# Designing a minibinder against a T9SS type A sorting domain-containing protein

The target is a bacterial T9SS type A sorting domain-containing protein.

Target sequence: MPGTDLDQIRIVPNPYHIRAQDLQYGRDAASANRITFFNLPPKCTIKIFTERGDLVKTIEHTDNSGDESWNSLTDARQTIVSGLYIAYFETPEGESVYKKFIVIR

Starting minibinder: SRERLARMISRLIRLILASEELDPAERRVGLHMARNIKDPEKELKRAKFRINQLERRYRRRGVSENSPEFKELERIRKEYEEVKKRVEEAERQ

The two are predicted to dock like this:
Amino acid sequence: MPGTDLDQIRIVPNPYHIRAQDLQYGRDAASANRITFFNLPPKCTIKIFTERGDLVKTIEHTDNSGDESWNSLTDARQTIVSGLYIAYFETPEGESVYKKFIVIR
Amino acid sequence: SRERLARMISRLIRLILASEELDPAERRVGLHMARNIKDPEKELKRAKFRINQLERRYRRRGVSENSPEFKELERIRKEYEEVKKRVEEAERQ
């Protein structure tokens, strides 16, 4: 169900735990632990930053659903490290919100 | 000039960010994004929605229209209109 209020966006699970076997063998999309974004508007851009402000992932949500998922790999296909992350969500109209989540390796 | 417009838009975005009650990590992210103005019209559209969003948040929390916060928002909106006029003028030339 697509959302209409950006403040309702949720990131699950939080904290997100990266399993040791995923680090050792890489991530298989079918079996990987995923980070899921709920209550999204029908279309939005999702940008994931480190606490320092480094952009690690951009996701274009365009399928008109309220849900999107991510396998926790950066755009450079590197596994993210433990820490606080900032997810930035922006609609085509320019409305935006920041949400935080924690990653544990 | 295009450089002047980009600086005006970047300044406008920084003023908006200073009025948004962001924690330090969120602010760092916002400032990082403000350094990369590629499309003045798109960034101006974003700025307008952020100003409106900020006003909505103030009204929801009962912030007085006579408060320093609300007066700063009014100044930011006036600066937005000035930048908008300059972008529109540049497009006609």

Every structure and every change in binding described here is a computed prediction, not a measurement.

Round 1. The first substitution is R28S, in helix 2 of the binder. Predicted affinity for the target: about the same. A long, positively charged side chain gives way to a small polar one, but neither version can be placed on the target with confidence, so there are no contacts to compare. The starting design remains the current lead.

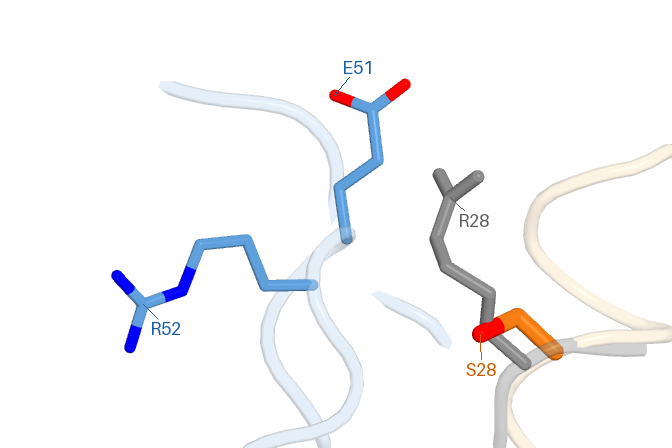
R28S near target E51 and R52, with the old side chain in gray, the new one in orange and target residues in blue. These views use one predicted model apiece and draw its polar contacts as dashes; the discussion ignores those that don't recur across predictions.

Round 2. Against the target, V29T makes for an essentially unchanged binder in the prediction. Threonine keeps valine's branched shape at this helix 2 position and adds a hydroxyl. The binder still has no reliable placement, and V29 stays.

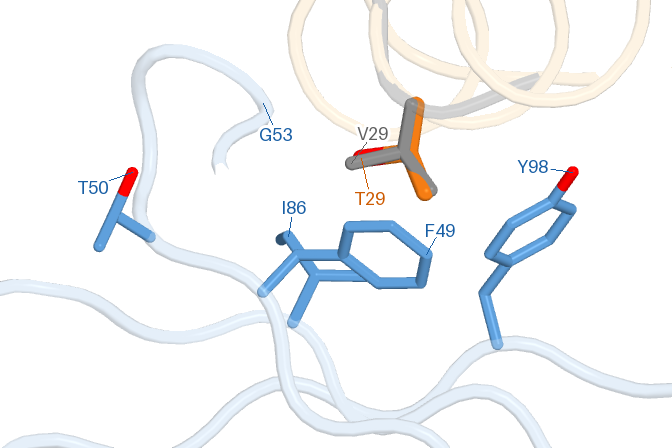
V29T with target F49, I86 and Y98 nearby.

Round 3. If V29L and M33F go ahead, the current lead is expected to remain the better binder. Both enlarge hydrophobic side chains on helix 2. With no trustworthy picture of either complex, the loss cannot be traced to a contact or to one substitution, and the pair is dropped.

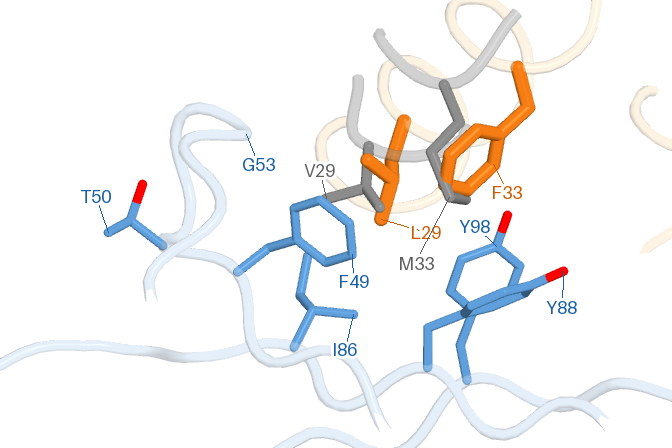
V29L and M33F beside target F49, I86, Y88 and Y98.

Round 4. Next is K42R, in helix 3. Predicted affinity: improved. The binder now settles into a defined position, where R42 forms a salt bridge with target E90, hydrogen bonds to the backbone of target T91 and P92, and rests against that proline. Lysine carries the same charge, so the advantage probably comes from arginine's broad guanidinium group, which can donate hydrogen bonds to several partners at once. This design becomes the current lead.

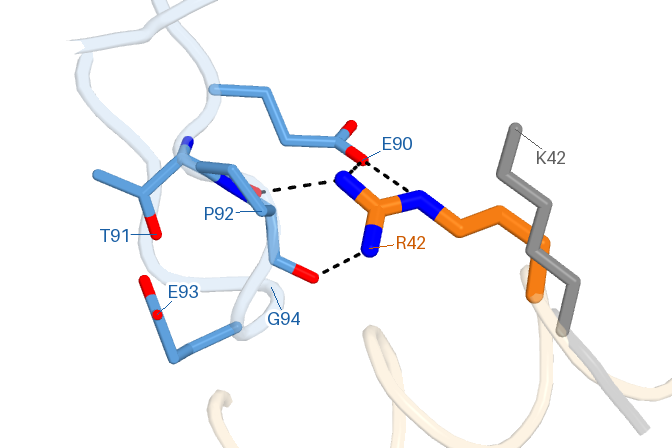
K42R alongside the target stretch from E90 to G94.

Round 5. D23N, in a binder loop, makes for a worse predicted binder. D23 forms a salt bridge with target K100, whereas the N23 variant has no dependable placement. Asparagine is nearly the same size as aspartate but neutral, which suggests that the negative charge is what matters opposite this lysine. D23 stays.

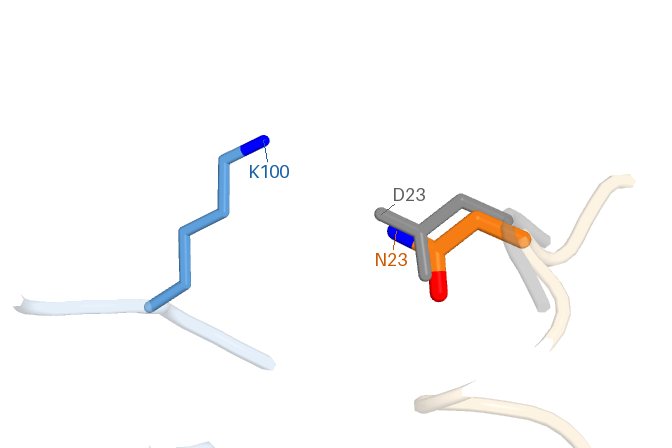
D23N and target K100.

Round 6. If D23N, R28F and R42N go in together, the current lead is predicted to bind better than the result. The original residues all make polar contacts: D23 with target K100, R28 with the backbone of target E51, and R42 with target E90 through P92. Once they are replaced, the arrangement of the complex becomes uncertain. D23N is already unfavorable alone, so this says little about the other two, and none is kept.

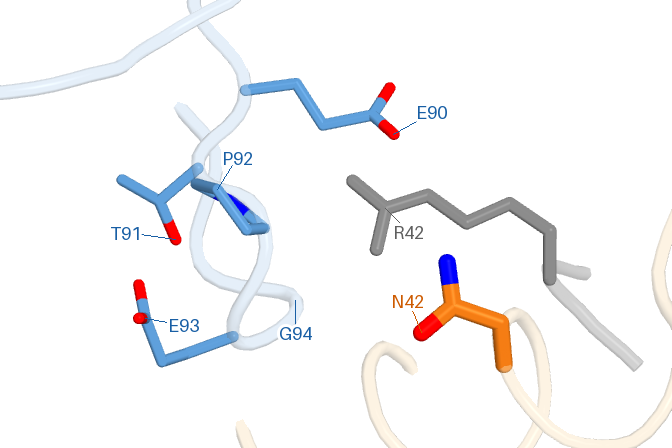
R42N next to target E90, T91 and P92.

Round 7. This round pairs D23L with R50F. Modelled affinity: worsened. Two charged binder residues turn hydrophobic, removing the groups that form a salt bridge with target K100 and, from helix 3, a hydrogen bond with target Y98. The variant cannot be positioned reliably. Either loss could be responsible, and the lead is unchanged.

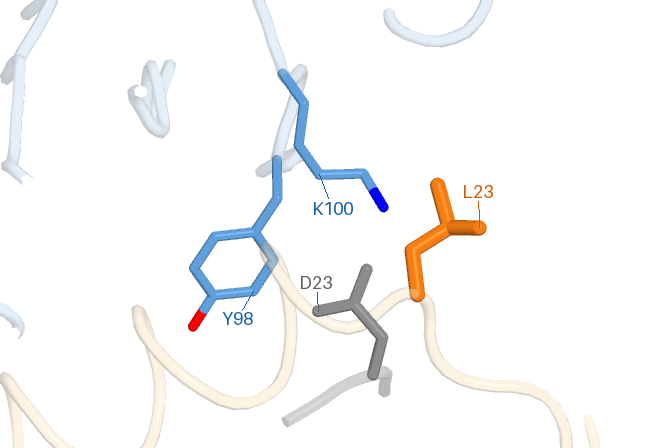
D23L near target Y98 and K100, with the variant laid onto the earlier design's pose.

Round 8. Against the target, H32Y with R50Y makes for a far worse binder in the prediction. In the lead, H32 on helix 2 only grazes target F49 and G53, while R50 hydrogen bonds to target Y98. With the two tyrosines, no clear binding arrangement emerges. Both variants with an aromatic ring at binder position 50 fare poorly, hinting that arginine suits it, though neither tests that change alone. The pair is discarded.

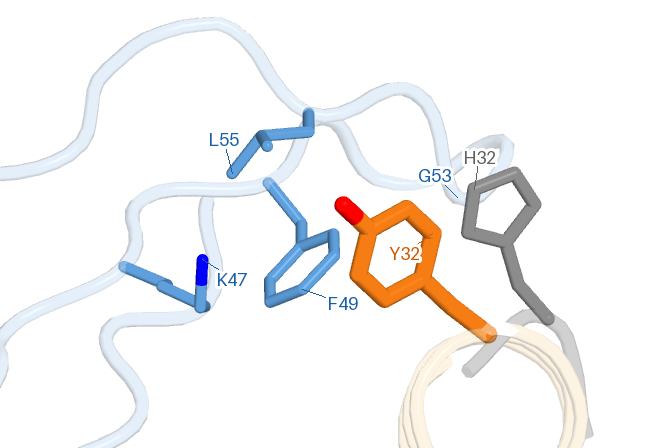
H32Y among target K47, F49, G53 and L55.

Round 9. If the binder takes F49M and R57S, both in helix 3, the current lead is expected to be outperformed. Binder M49 lies against target G94 and E95, as the phenylalanine did, and position 57 has no lasting contact before or after. Binder Q53 also comes to touch target E95. Flexible methionine may let the helix sit a little differently, but the credit cannot be divided. Both substitutions are carried forward.

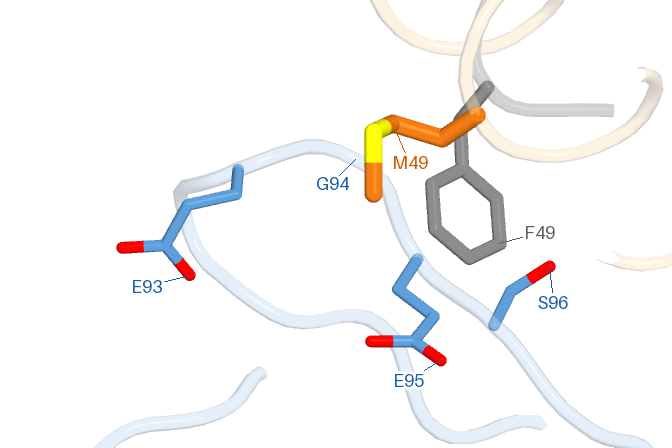
The binder's F49M beside target E93, G94, E95 and S96.

Round 10. Now M33F is tried alone. Predicted affinity: greatly improved. Binder M33 touches target F49, Y88 and Y98, while F33 sits against target K47 and Y88. Around it, binder H32 now presses on target F49 and L55, and binder E26 meets target K100, although binder Q53 loses target E95. The rigid ring plausibly fits well against the tyrosine and the lysine's carbon chain, seating helix 2 more snugly. F33 joins the lead. The same substitution was part of the losing pair in round 3, so either V29L or the earlier background, which lacked R42, apparently masked its value.

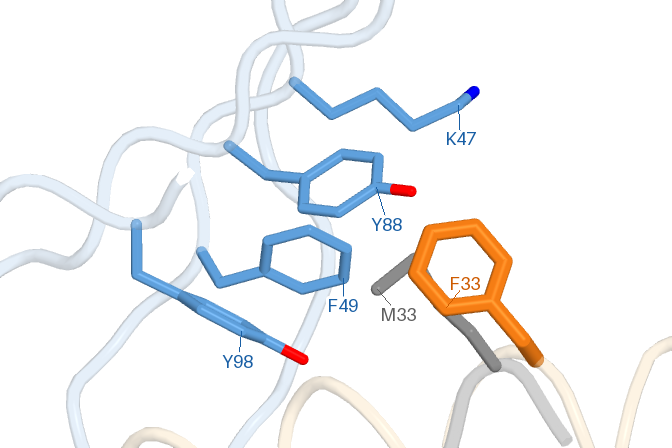
M33F with target K47, F49, Y88 and Y98.

Round 11. M49R makes for a far worse predicted binder. Where methionine lies along target G94 and E95, arginine contacts target E93 and G94 and hydrogen bonds to the E93 backbone. A positive charge looks attractive beside two glutamates, yet no salt bridge forms. One reading is that a single hydrogen bond does not repay the cost of pulling a charged group partly out of water. The lead keeps M49.

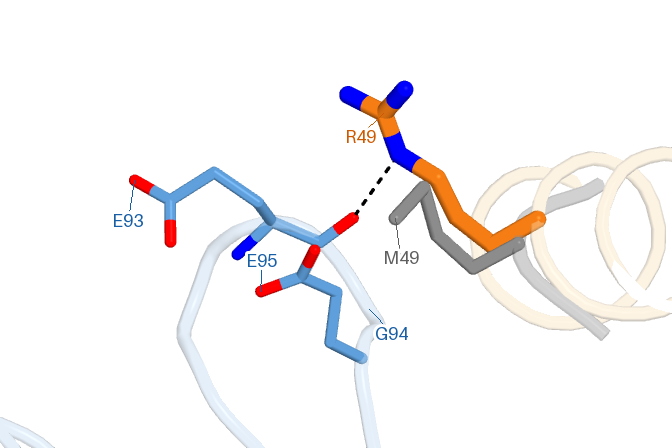
M49R near target E93, G94 and E95.

Round 12. If R42L goes ahead, the current lead is predicted to be the better binder by a wide margin. Leucine makes no lasting contact, giving up everything arginine does at target E90, T91 and P92. Binder E26 also loses target K100, binder H32 loses target L55, and binder R46 loses its hydrogen bond to target Y88. New contacts from binder R46, Q53 and R56, to target E90, S96 and E95 respectively, evidently do not compensate. R42 appears to hold the wider interface in register, and it stays.

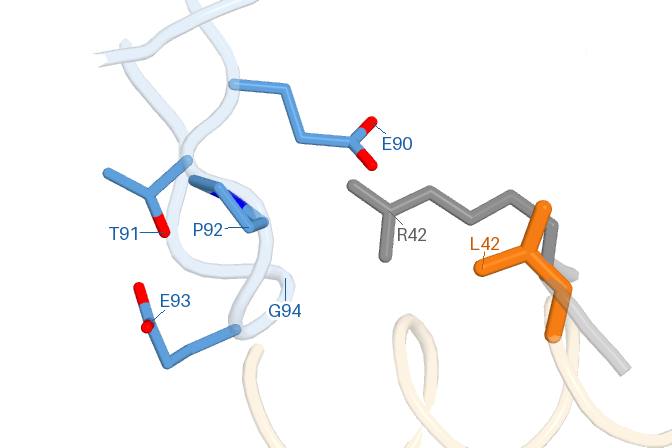
R42L beside target residues E90 through G94.

Round 13. Three helix 2 substitutions come together: R28N, H32Y and F33L. Computed affinity: worsened. N28 preserves the hydrogen bond to the target E51 backbone and the contact with target R52, and Y32 still covers target F49 and L55. L33 keeps target Y88 but trades target K47 for F49. Farther away, binder R42 loses its hold on target T91 and P92, while binder R46 gains a contact with target G94. Removing the ring at position 33 may shift the binder, though no single cause is isolated. All three are dropped.

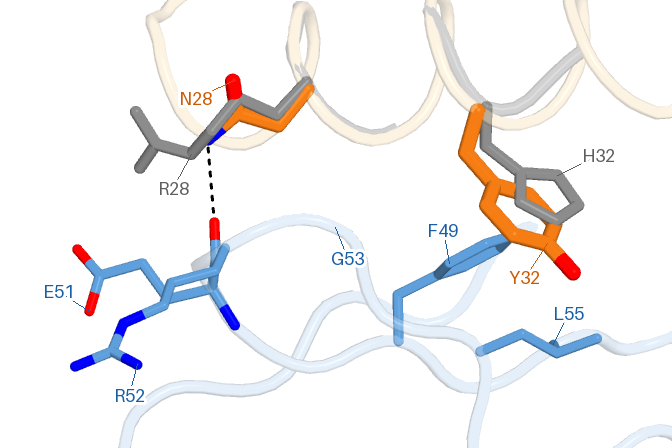
R28N and H32Y with target F49, E51, R52 and L55.

Round 14. Against the target, E72Q makes for a binder predicted to be about as good as the lead. This helix 4 position has no persistent contact with the target as either glutamate or glutamine, which fits the indifference to its charge. The substitution is not adopted.

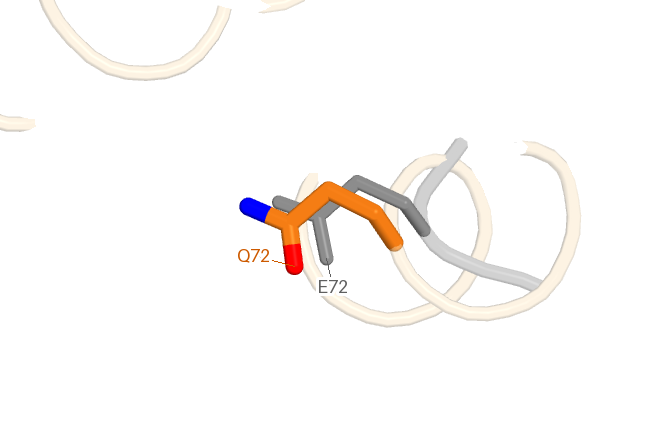
E72Q, with no target residue close enough to be drawn.

Round 15. If R42M, R46Y and M49D all enter helix 3, the current lead is expected to remain by far the better binder. In the lead, both arginines form salt bridges with target E90, R46 also hydrogen bonds to target Y88, and M49 covers target G94 and E95. The variant has no convincing placement. Removing two positive charges and adding a negative one opposite a glutamate-rich stretch is a likely electrostatic mismatch, and the set is rejected.

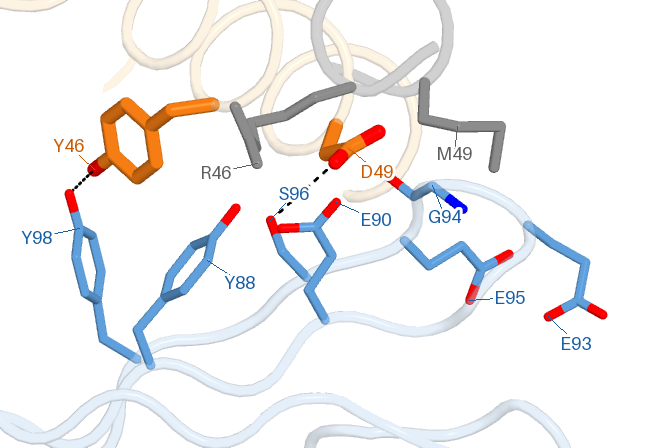
M49D and R46Y near target Y88, E90, G94 and E95.

Round 16. The next substitution is R46M. Predicted affinity: worsened. Methionine touches target E90 and G94, but cannot reproduce arginine's salt bridge to E90 or its hydrogen bond to target Y88. On helix 2, binder F33 gains target F49 while binder H32 loses target L55. A long side chain alone seems insufficient here without the charged, hydrogen-bonding tip, and R46 is retained.

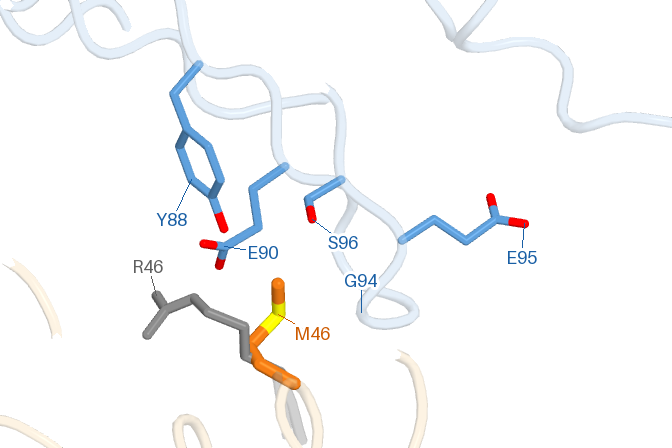
R46M with target Y88, E90 and G94.

Round 17. Together, E20D, M49Y and E91L make for a better predicted binder. Binder Y49 keeps the contacts with target G94 and E95 and extends to target S96. Binder positions 20, in a loop, and 91, in helix 4, have no stable contact in either form. The tyrosine's broader footprint is the most visible explanation, but the other two could contribute indirectly. All three pass into the current lead.

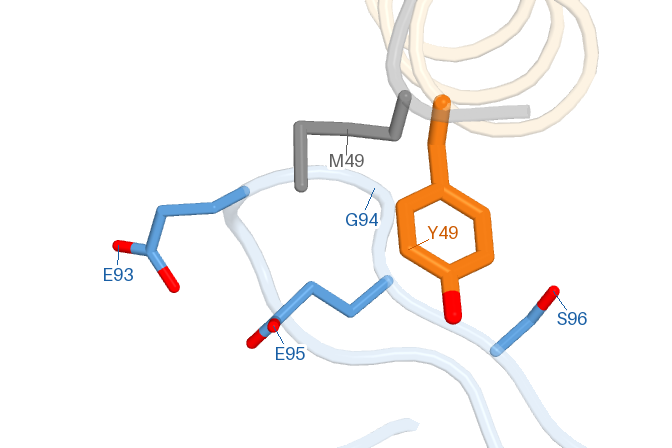
M49Y alongside target E93, G94, E95 and S96.

Round 18. If M8L and R86A go ahead, the current lead is predicted to be roughly matched. These binder positions, in helices 1 and 4, do not engage the target steadily before or after the change, so a neutral result is unsurprising. Neither substitution is kept.

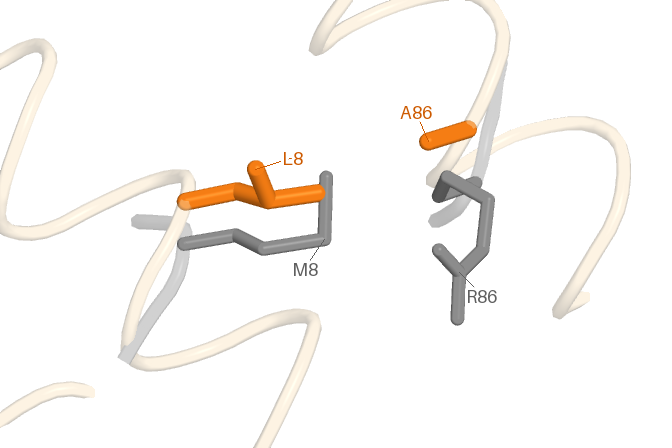
M8L and R86A, with no target residue near enough to show.

The best design overall is the one from round 17, which carries E20D, M33F, K42R, F49Y, R57S and E91L relative to the start. It is predicted to bind far better than the starting minibinder, and its interface is modelled with confidence.

Final minibinder: SRERLARMISRLIRLILASDELDPAERRVGLHFARNIKDPERELKRAKYRINQLERSYRRRGVSENSPEFKELERIRKEYEEVKKRVEEALRQ

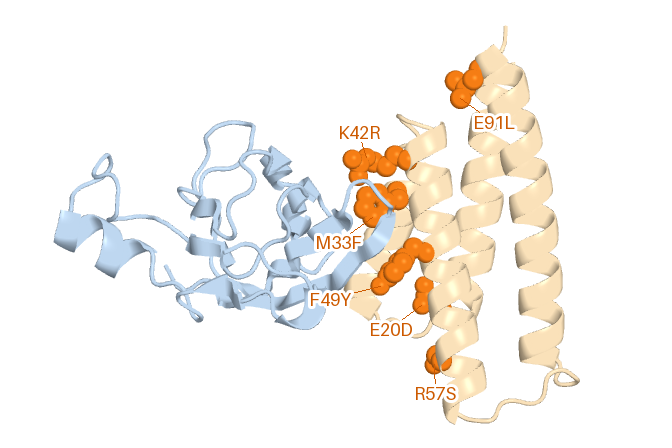
The whole final complex, with the target in pale blue, the binder in pale orange and side chains that differ from the start as orange spheres.

So what does this target want from a binder? On helix 3, the predictions favor arginines at positions 42 and 46, both forming salt bridges with target E90, and the second also hydrogen bonding to target Y88. Lysine and leucine each do worse at 42, as does methionine at 46. In the final model, binder K45 supplies the hydrogen bond to the target P92 backbone and touches target E93. Binder position 49 appears to suit a large, uncharged side chain lying along target G94 to S96. Tyrosine fills that role in the best design, although it is never tested alone.

On helix 2, the predictions favor phenylalanine at position 33, which ends up against target K47, F49 and Y88. Binder V29 and H32 help cover the largely hydrophobic patch of target F49, L55, I86 and Y98, joined by binder L22, A25 and E26, while binder R28 reaches the backbone of target E51. In the preceding loop, the preference is for a negative charge at position 23, opposite target K100.

The changes to avoid, by these predictions, are neutralizing binder D23, replacing R42 or R46, and putting a charge at binder position 49. Aromatic replacements for binder R50 also look unfavorable, though that evidence comes only from combined substitutions. Changes confined to positions away from the interface leave predicted binding about where it was.